Q: Which surface does the binder cover? The target is a Rieske 2Fe-2S domain-containing protein from Actinomycetota.

Target: MEAAGTFTAVVATAELRPGFLTTHWVEDRELIVATTTDGFHVYDATCPHSDFQLVSGRLPRGCLVECPMHGARFDAATGEVVKGPAKDPLDPIESRVIDGTLEVLVDWI

Starting minibinder: RRLIERLPRRSRRAFRRLLRRLLEELRRQEDVDSEEAYLRANRLLAMIIYFLRENRELYREAQRVSNRLNREHPDPRSFREAVIRYAEELLR

Co-folded model of the target and the binder:
């Protein structure tokens, strides 16, 4: 009987620019969207090394996510650790683009 | 109403001290045009946001400001100036 979750609108893709990280609040969960030339990559905003929340900004080199607390870096497209001290990857959130809107699967209520 | 007046009284002094320290650090930077200069300014903005995290309304407002400043100021020098202005407004 568990609900599969519901796709919820986050932001119009026209507002997303390659090379940038933006933050969004969806159903009491803060998410990041890393926009690269390859598309949109959605993660939980929490840095996996610490309980610090990632913030908006440029992606270093257009392809990395950096945590401002300790300088951990992650591949924007995969969430994998590129530079410590973090050891675990970013936590991906399922997403899709429908009619120019980025939506995410809300299954954590 | 000013953001600082919306904080508990105990938090106001600490927040002002943080803001004054961050402003001093930003104003001292000689390199204001590089990617590294951008990252330093954005880190200091992140520290403001982190301070506000226990007040959900103020935290969300600061994140919206961060999104806006990054959208409106693609160059490091303009971004740094915008962060300085934001911190100065918070001090008033």
């Amino acid at each position: 009987m568990e609900a599969a979750g519901t796709f919820t609108a986050v932001v119009a893709t026209a507002e997303l620019r390659p090379g940038f990280l933006t933050t969004h609040w969806v159903e009491d969960r803060e998410l990041i969207v890393a926009t690269t030339t390859d598309g949109f990559h959605v993660y939980d905003a929490t840095c996996p090394h610490s309980d610090f929340q990632l913030v908006s900004g440029r992606l270093p080199r257009g392809c990395l996510v950096e945590c401002p607390m300790h300088g951990a870096r992650f591949d924007a497209a995969t969430g994998e650790v590129v530079k410590g001290p973090a050891k675990d990857p970013l936590d991906p959130i399922e997403s899709r683009v429908i009619d120019g809107t980025l939506e995410v699967l809300v299954d954590w209520i | 109403r000013r953001l600082i007046e919306r904080l508990p009284r105990r938090s106001r002094r600490a927040f002002r001290r943080l803001l004054r320290r961050l402003l001093e650090e930003l104003r001292r930077q000689e390199d204001v045009d590089s990617e590294e200069a951008y990252l330093r300014a954005n880190r200091l903005l992140a520290m403001i946001i982190y301070f506000l995290r226990e007040n959900r309304e103020l935290y969300r407002e600061a994140q919206r400001v961060s999104n806006r400043l990054n959208r409106e100021h693609p160059d490091p020098r303009s971004f740094r100036e915008a962060v300085i202005r934001y911190a100065e407004e918070l001090l008033r």

A: Binder helix 2 lies along the target's loops around F52, V55 to R58, and P68. Helix 3 crosses target T23, W25, D28 and E30 and reaches R17. Residues not marked as the target's are the binder's. All structures and binding effects here are predictions, not measurements.

Q: With N42D+A46E+Y59H+R71V, would the binder hold on more firmly?

A: No, far less firmly, by prediction. No reliable pose emerges, so no single substitution can be blamed. Two add acids where N42 bonded to the target's S56 backbone and A46 rested on target V55 and P68.

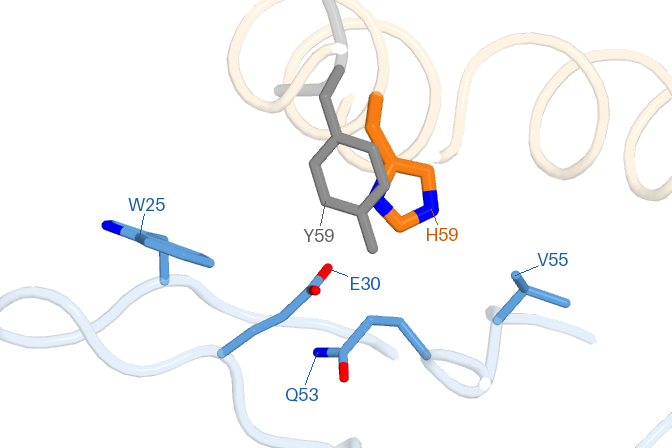
Y59H near target W25, E30 and Q53, with the old side chain gray, the new one orange and target residues blue. Only one of the repeated predictions is pictured each time, with dashes for its possible hydrogen bonds; the text follows the consensus of the predictions, so the two can differ.

Q: How does R60Q+R71Q compare with the reference, the best design so far?

A: It probably matches it. Q60 loses the salt bridge to target D28 but still lies against target W25, and Q71 keeps the backbone bond to target R17. Neither charge seems essential.

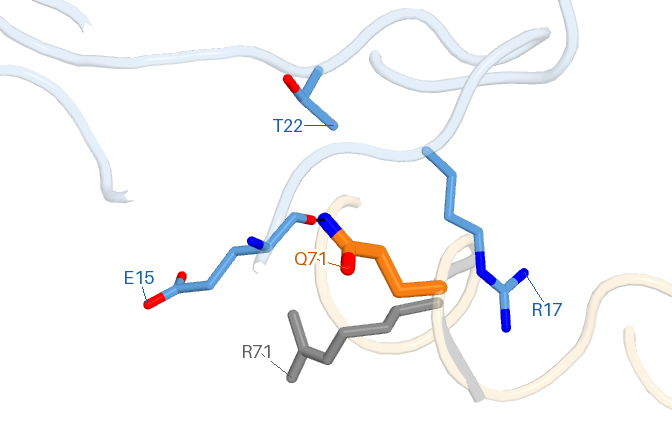
R71Q near target E15, R17 and T22.

Q: Does E35K+Y38L+S66D+N67V do anything to binding?

A: Yes, it is predicted to weaken it greatly, leaving the pose uncertain. Y38 bonded to the target's R58 backbone and N67 to target T23 and S56. Leucine and valine side chains cannot hydrogen bond, which may contribute.

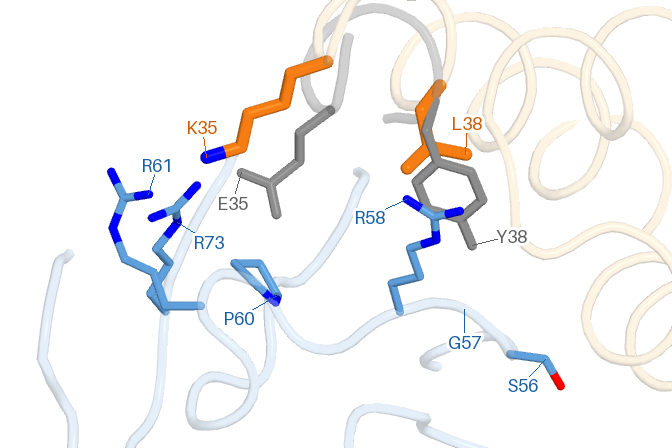
Y38L+E35K, laid onto the earlier design's pose, near target R58, P60 and R61.

Q: Should R71F bind worse than the reference?

A: No, it should bind better, and becomes the reference. The backbone bond to target R17 stays, while the ring adds packing against target E15 and R17, plausibly covering their nonpolar stems.

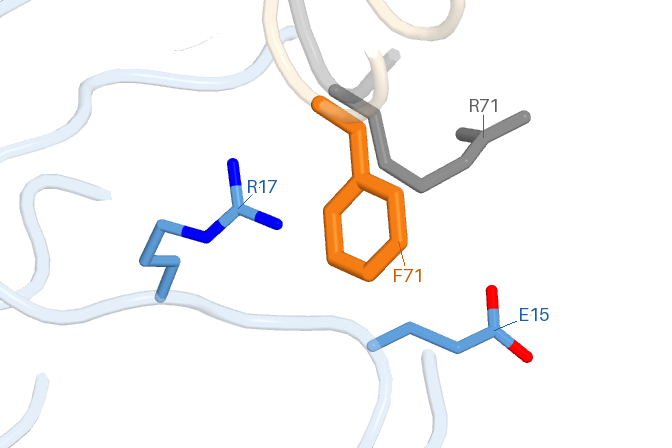
R71F near target E15 and R17.

Q: Would N70A give a firmer hold?

A: No, a looser one is expected. N70 touched target F20 and S56; the shorter alanine keeps only S56, and F71 slips off target E15.

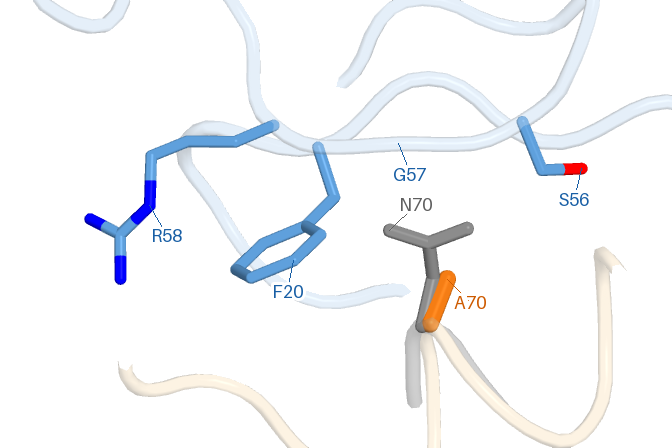
N70A near target F20, S56 and G57.

Q: How does Y59R+N70A fare?

A: It probably underperforms the reference. R59 swaps tyrosine's hydrogen bond to target E30 for a salt bridge, and leaves target Q53 for W25. A70 again loses target F20, and the new charge pair does not rescue it.

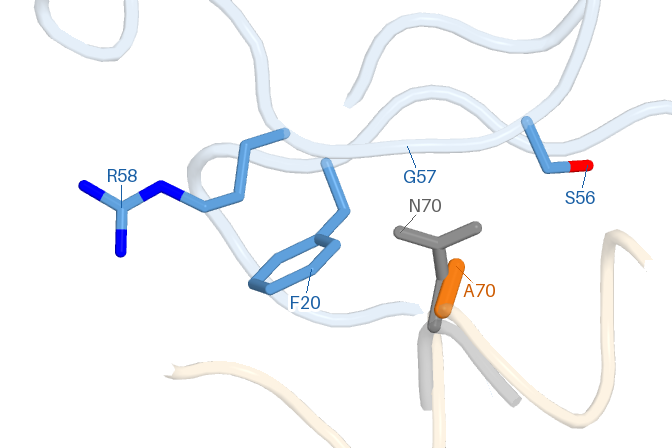
N70A near target F20, S56 and R58.

Q: Does Y50E+S66H+N67H+P74D affect binding?

A: Yes, it weakens predicted binding. Y50 spanned target F52, Q53, V55 and M69, whereas E50 reaches only F52. H67 loses the bonds to target T23 and S56. H66 bonding to target S56 and D74 pairing with target R17 apparently cannot compensate.

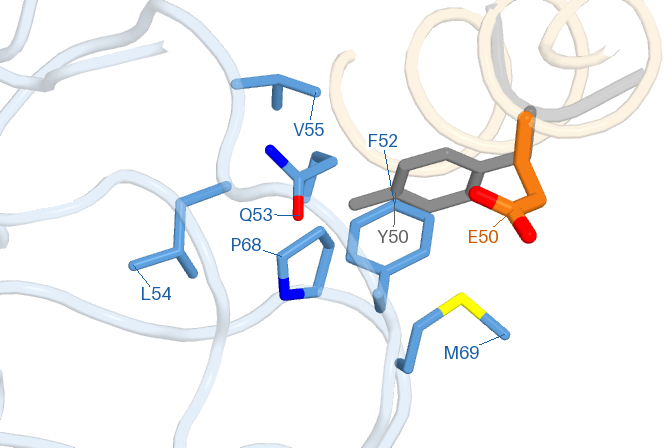
Y50E near target F52, Q53, V55 and M69.

Q: Should Q63E bind worse?

A: Yes, it is expected to. Glutamine hydrogen bonded to target E30. Glutamate bonds to target W25 instead and puts a negative charge beside E30, probably repelling it.

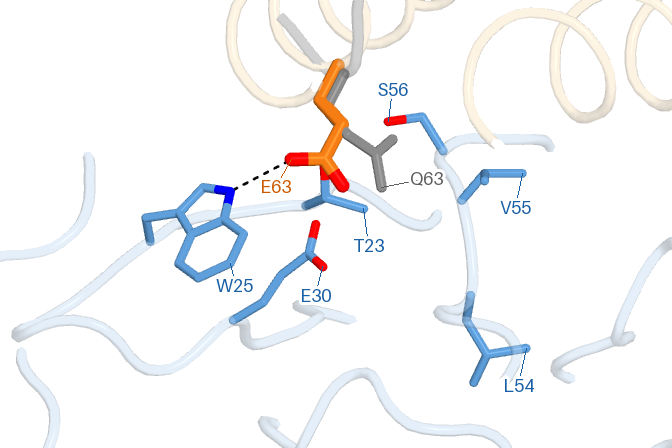
Q63E near target W25 and E30.

Q: Would L39Y+S66A hold more firmly?

A: Yes, by prediction, and this round supplies the new reference. L39 only grazed target E66, while Y39 lies against target R58. Residue 66 hardly meets target S56 either way, though alanine may steady the helix. Their shares cannot be separated.

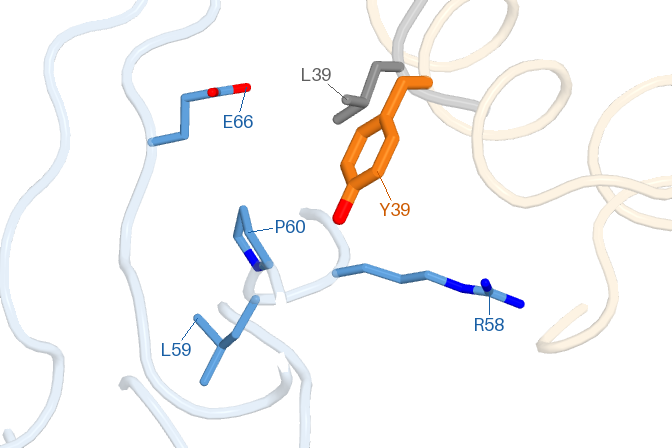
L39Y near target R58, P60 and E66.

Q: How does Y38D+R60L+N67T+P74W compare?

A: It probably falls far below the reference. D38 pairs with target R58 but loses the bond to its backbone, L60 leaves target W25, and T67 gives up target T22 and T23. These losses seem to outweigh W74's added contact with target F20.

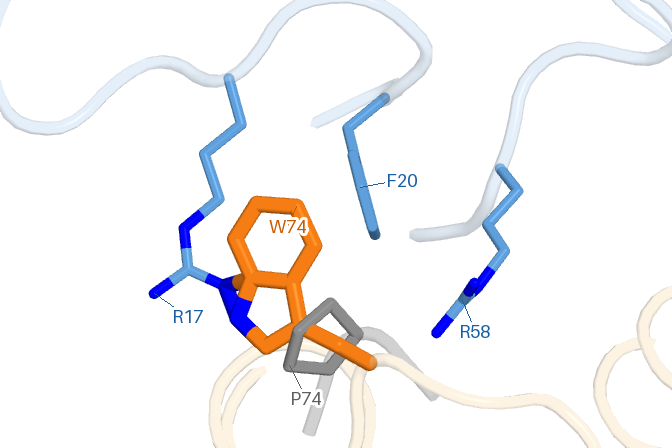
P74W near target R17, F20 and R58.

Q: Does Y38F+R53Y+Y59I+N70D change binding?

A: Yes, predicted binding drops sharply, with no dependable pose. The hydroxyls of Y38 and Y59, likely partners for the target's R58 backbone and E30, both disappear, but the cause remains unresolved.

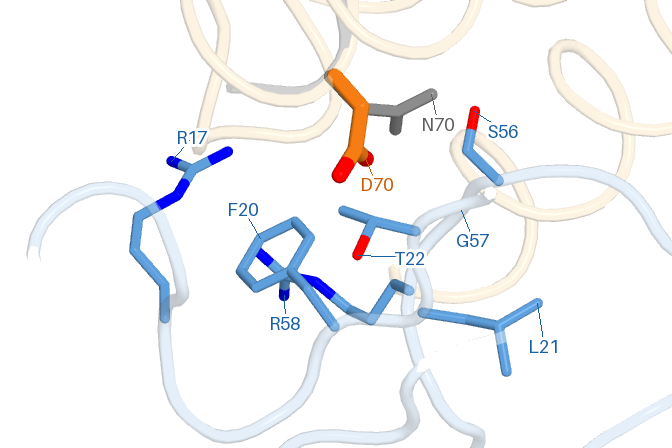
N70D near target F20, S56 and G57.

Q: Should Q63I bind worse?

A: Yes, it should be far worse. Isoleucine touches target W25 but gives up target T23 and the bond to E30. That acid probably needs a hydrogen bond donor here.

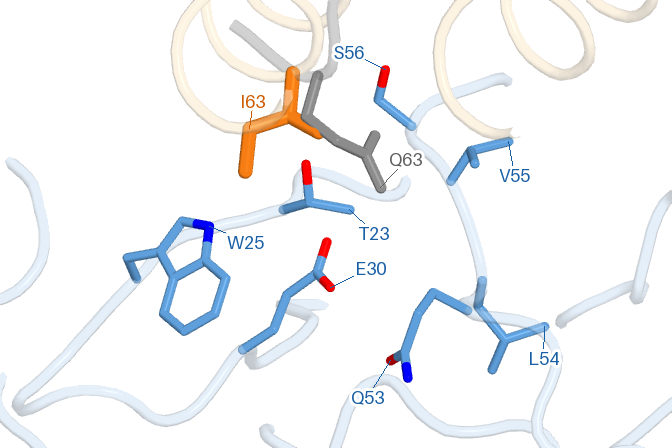
Q63I near target T23, W25 and E30.

Q: Would Y39R+N42Y+M47E+Y50H tighten the hold?

A: Yes, in the model, so it becomes the reference. N42 only bonded to the target's S56 backbone; Y42 bonds to the target's V55 backbone and covers V55, S56, G57 and P68. R39 leaves target R58 to pair with target E66, despite target R73 nearby. E47 still touches target M69, and H50 keeps only target F52. Y42's broad coverage is a plausible driver, but is not tested alone.

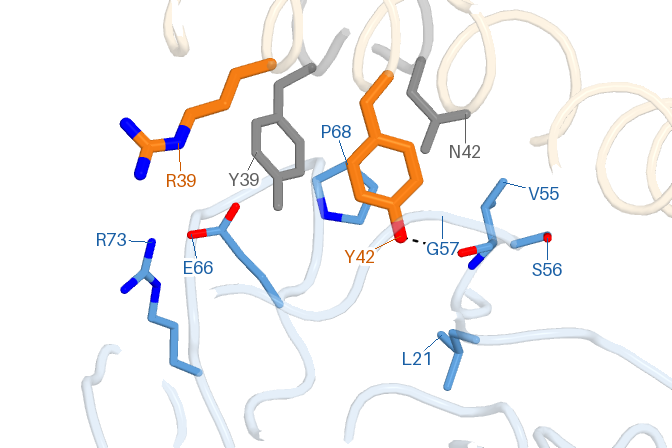
N42Y+Y39R near target V55, G57, E66, P68 and R73.

Q: How does Y59R+Q63Y compare?

A: It probably underperforms the reference by a wide margin. R59 pairs with target E30 but leaves target Q53. Y63 rests on target T23, W25 and E30 without glutamine's bonds to E30 and the L54 backbone. Packing seems a poor replacement.

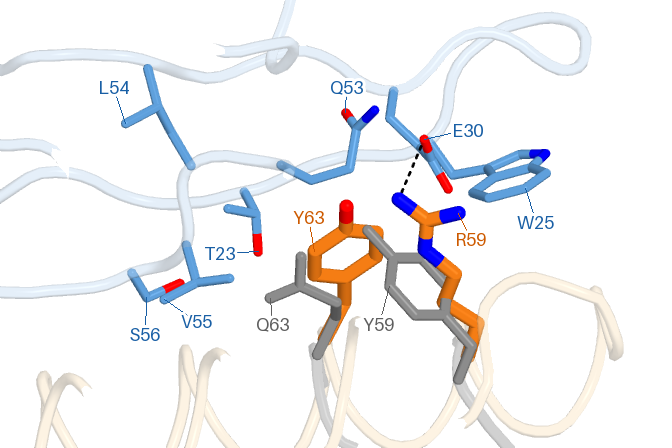
Q63Y+Y59R near target T23, W25, E30 and Q53.

Q: Does L45I+Q63H do anything?

A: Not really, it is predicted to be neutral. I45 draws back from target V55, while H63 hydrogen bonds to target T23 and E30. Keeping the E30 bond may be why histidine is tolerated.

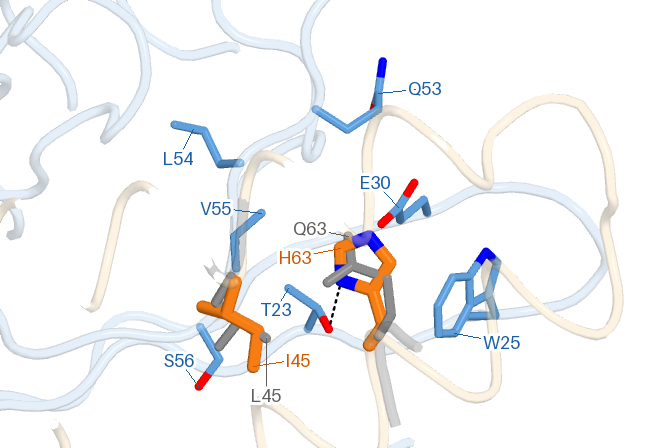
Q63H+L45I near target T23, E30 and V55.

Q: Should H50M bind worse?

A: No, it should bind about the same. Methionine keeps target F52 and adds Q53, while small contacts elsewhere come and go. A ring seems unnecessary here.

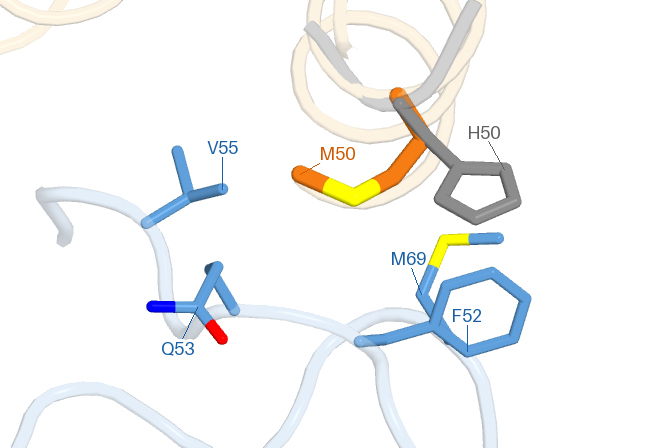
H50M near target F52 and Q53.

Q: Would R43L+I49V+R56Y+Y59N hold more firmly?

A: No, less firmly, as modelled. L43 trades the bond to the target's M69 backbone for contact with P68, and Y56 trades the salt bridge to target D28 for W25. N59 bonds to target Q53 instead of E30. V49 keeps target V55 and adds Q53. The lost polar links may matter together.

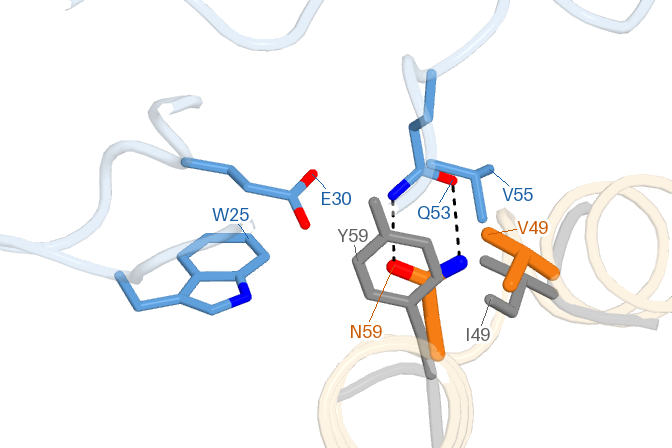
Y59N+I49V near target E30, Q53 and V55.

Q: How does N67Q+N70A fare?

A: It probably matches the reference. Q67 keeps target T22, but the pair loses its hydrogen bonds to target T23 and S56. A70 retains target F20 this time, and Q63 gains a bond to the target's S56 backbone, which may soften the loss.

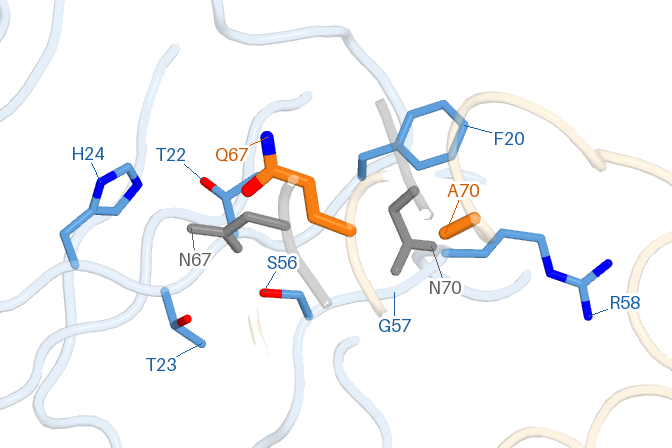
N70A+N67Q near target F20, T22, T23 and S56.

Q: Does R56K affect binding?

A: Not really, the prediction is neutral. Lysine only brushes target W25 and D28, so arginine's salt bridge to D28 appears dispensable.

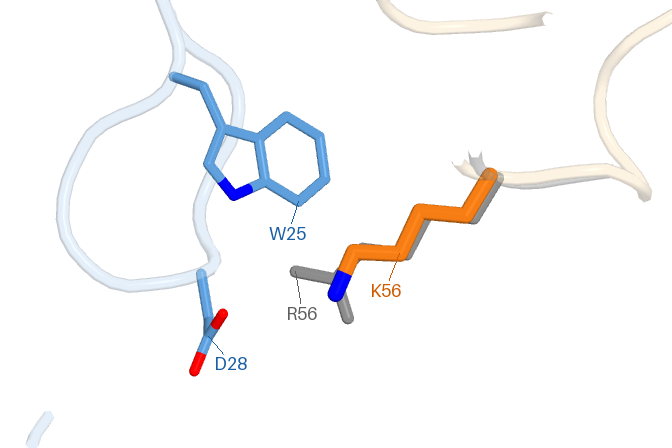
R56K near target W25 and D28.

Q: Which design comes out best?

A: The reference from round 13, carrying L39R+N42Y+M47E+Y50H+S66A+R71F relative to the start. It is predicted to bind far better than the start, with a confidently modelled interface.

Final binder: RRLIERLPRRSRRAFRRLLRRLLEELRRQEDVDSEEAYRRAYRLLAEIIHFLRENRELYREAQRVANRLNFEHPDPRSFREAVIRYAEELLR

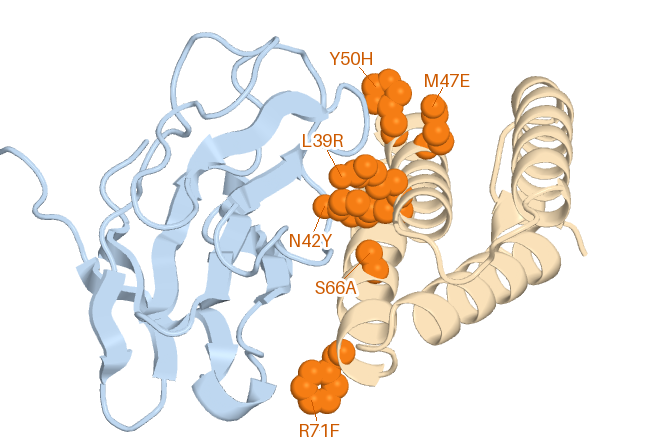
The final complex, target pale blue and binder pale orange, with side chains that differ from the start as orange spheres.

Q: What does this target want from a binder?

A: The predictions favor aromatic cover over its loops: Y42 across target V55 to G57 and P68, Y38 against target R58, and F71 on target E15 and R17. Of these, only F71's benefit is shown alone. Around Y42, L45 and I49 meet target V55, A46 meets P68 and M69, and R39 pairs with target E66.

They also favor a neutral donor to target E30 at position 63, glutamine or histidine, with Y59 alongside. Asparagines at 67 and 70 suit the target's T23, S56 and F20, although the later reference tolerates N67Q+N70A. Positions 50, 56 and 60 allow some variation.

They argue against an acid or a purely nonpolar side chain at 63, and against trading hydrogen bonds for salt bridges or bulk. Every variant replacing Y38 or Y59 fares worse, though always alongside other substitutions.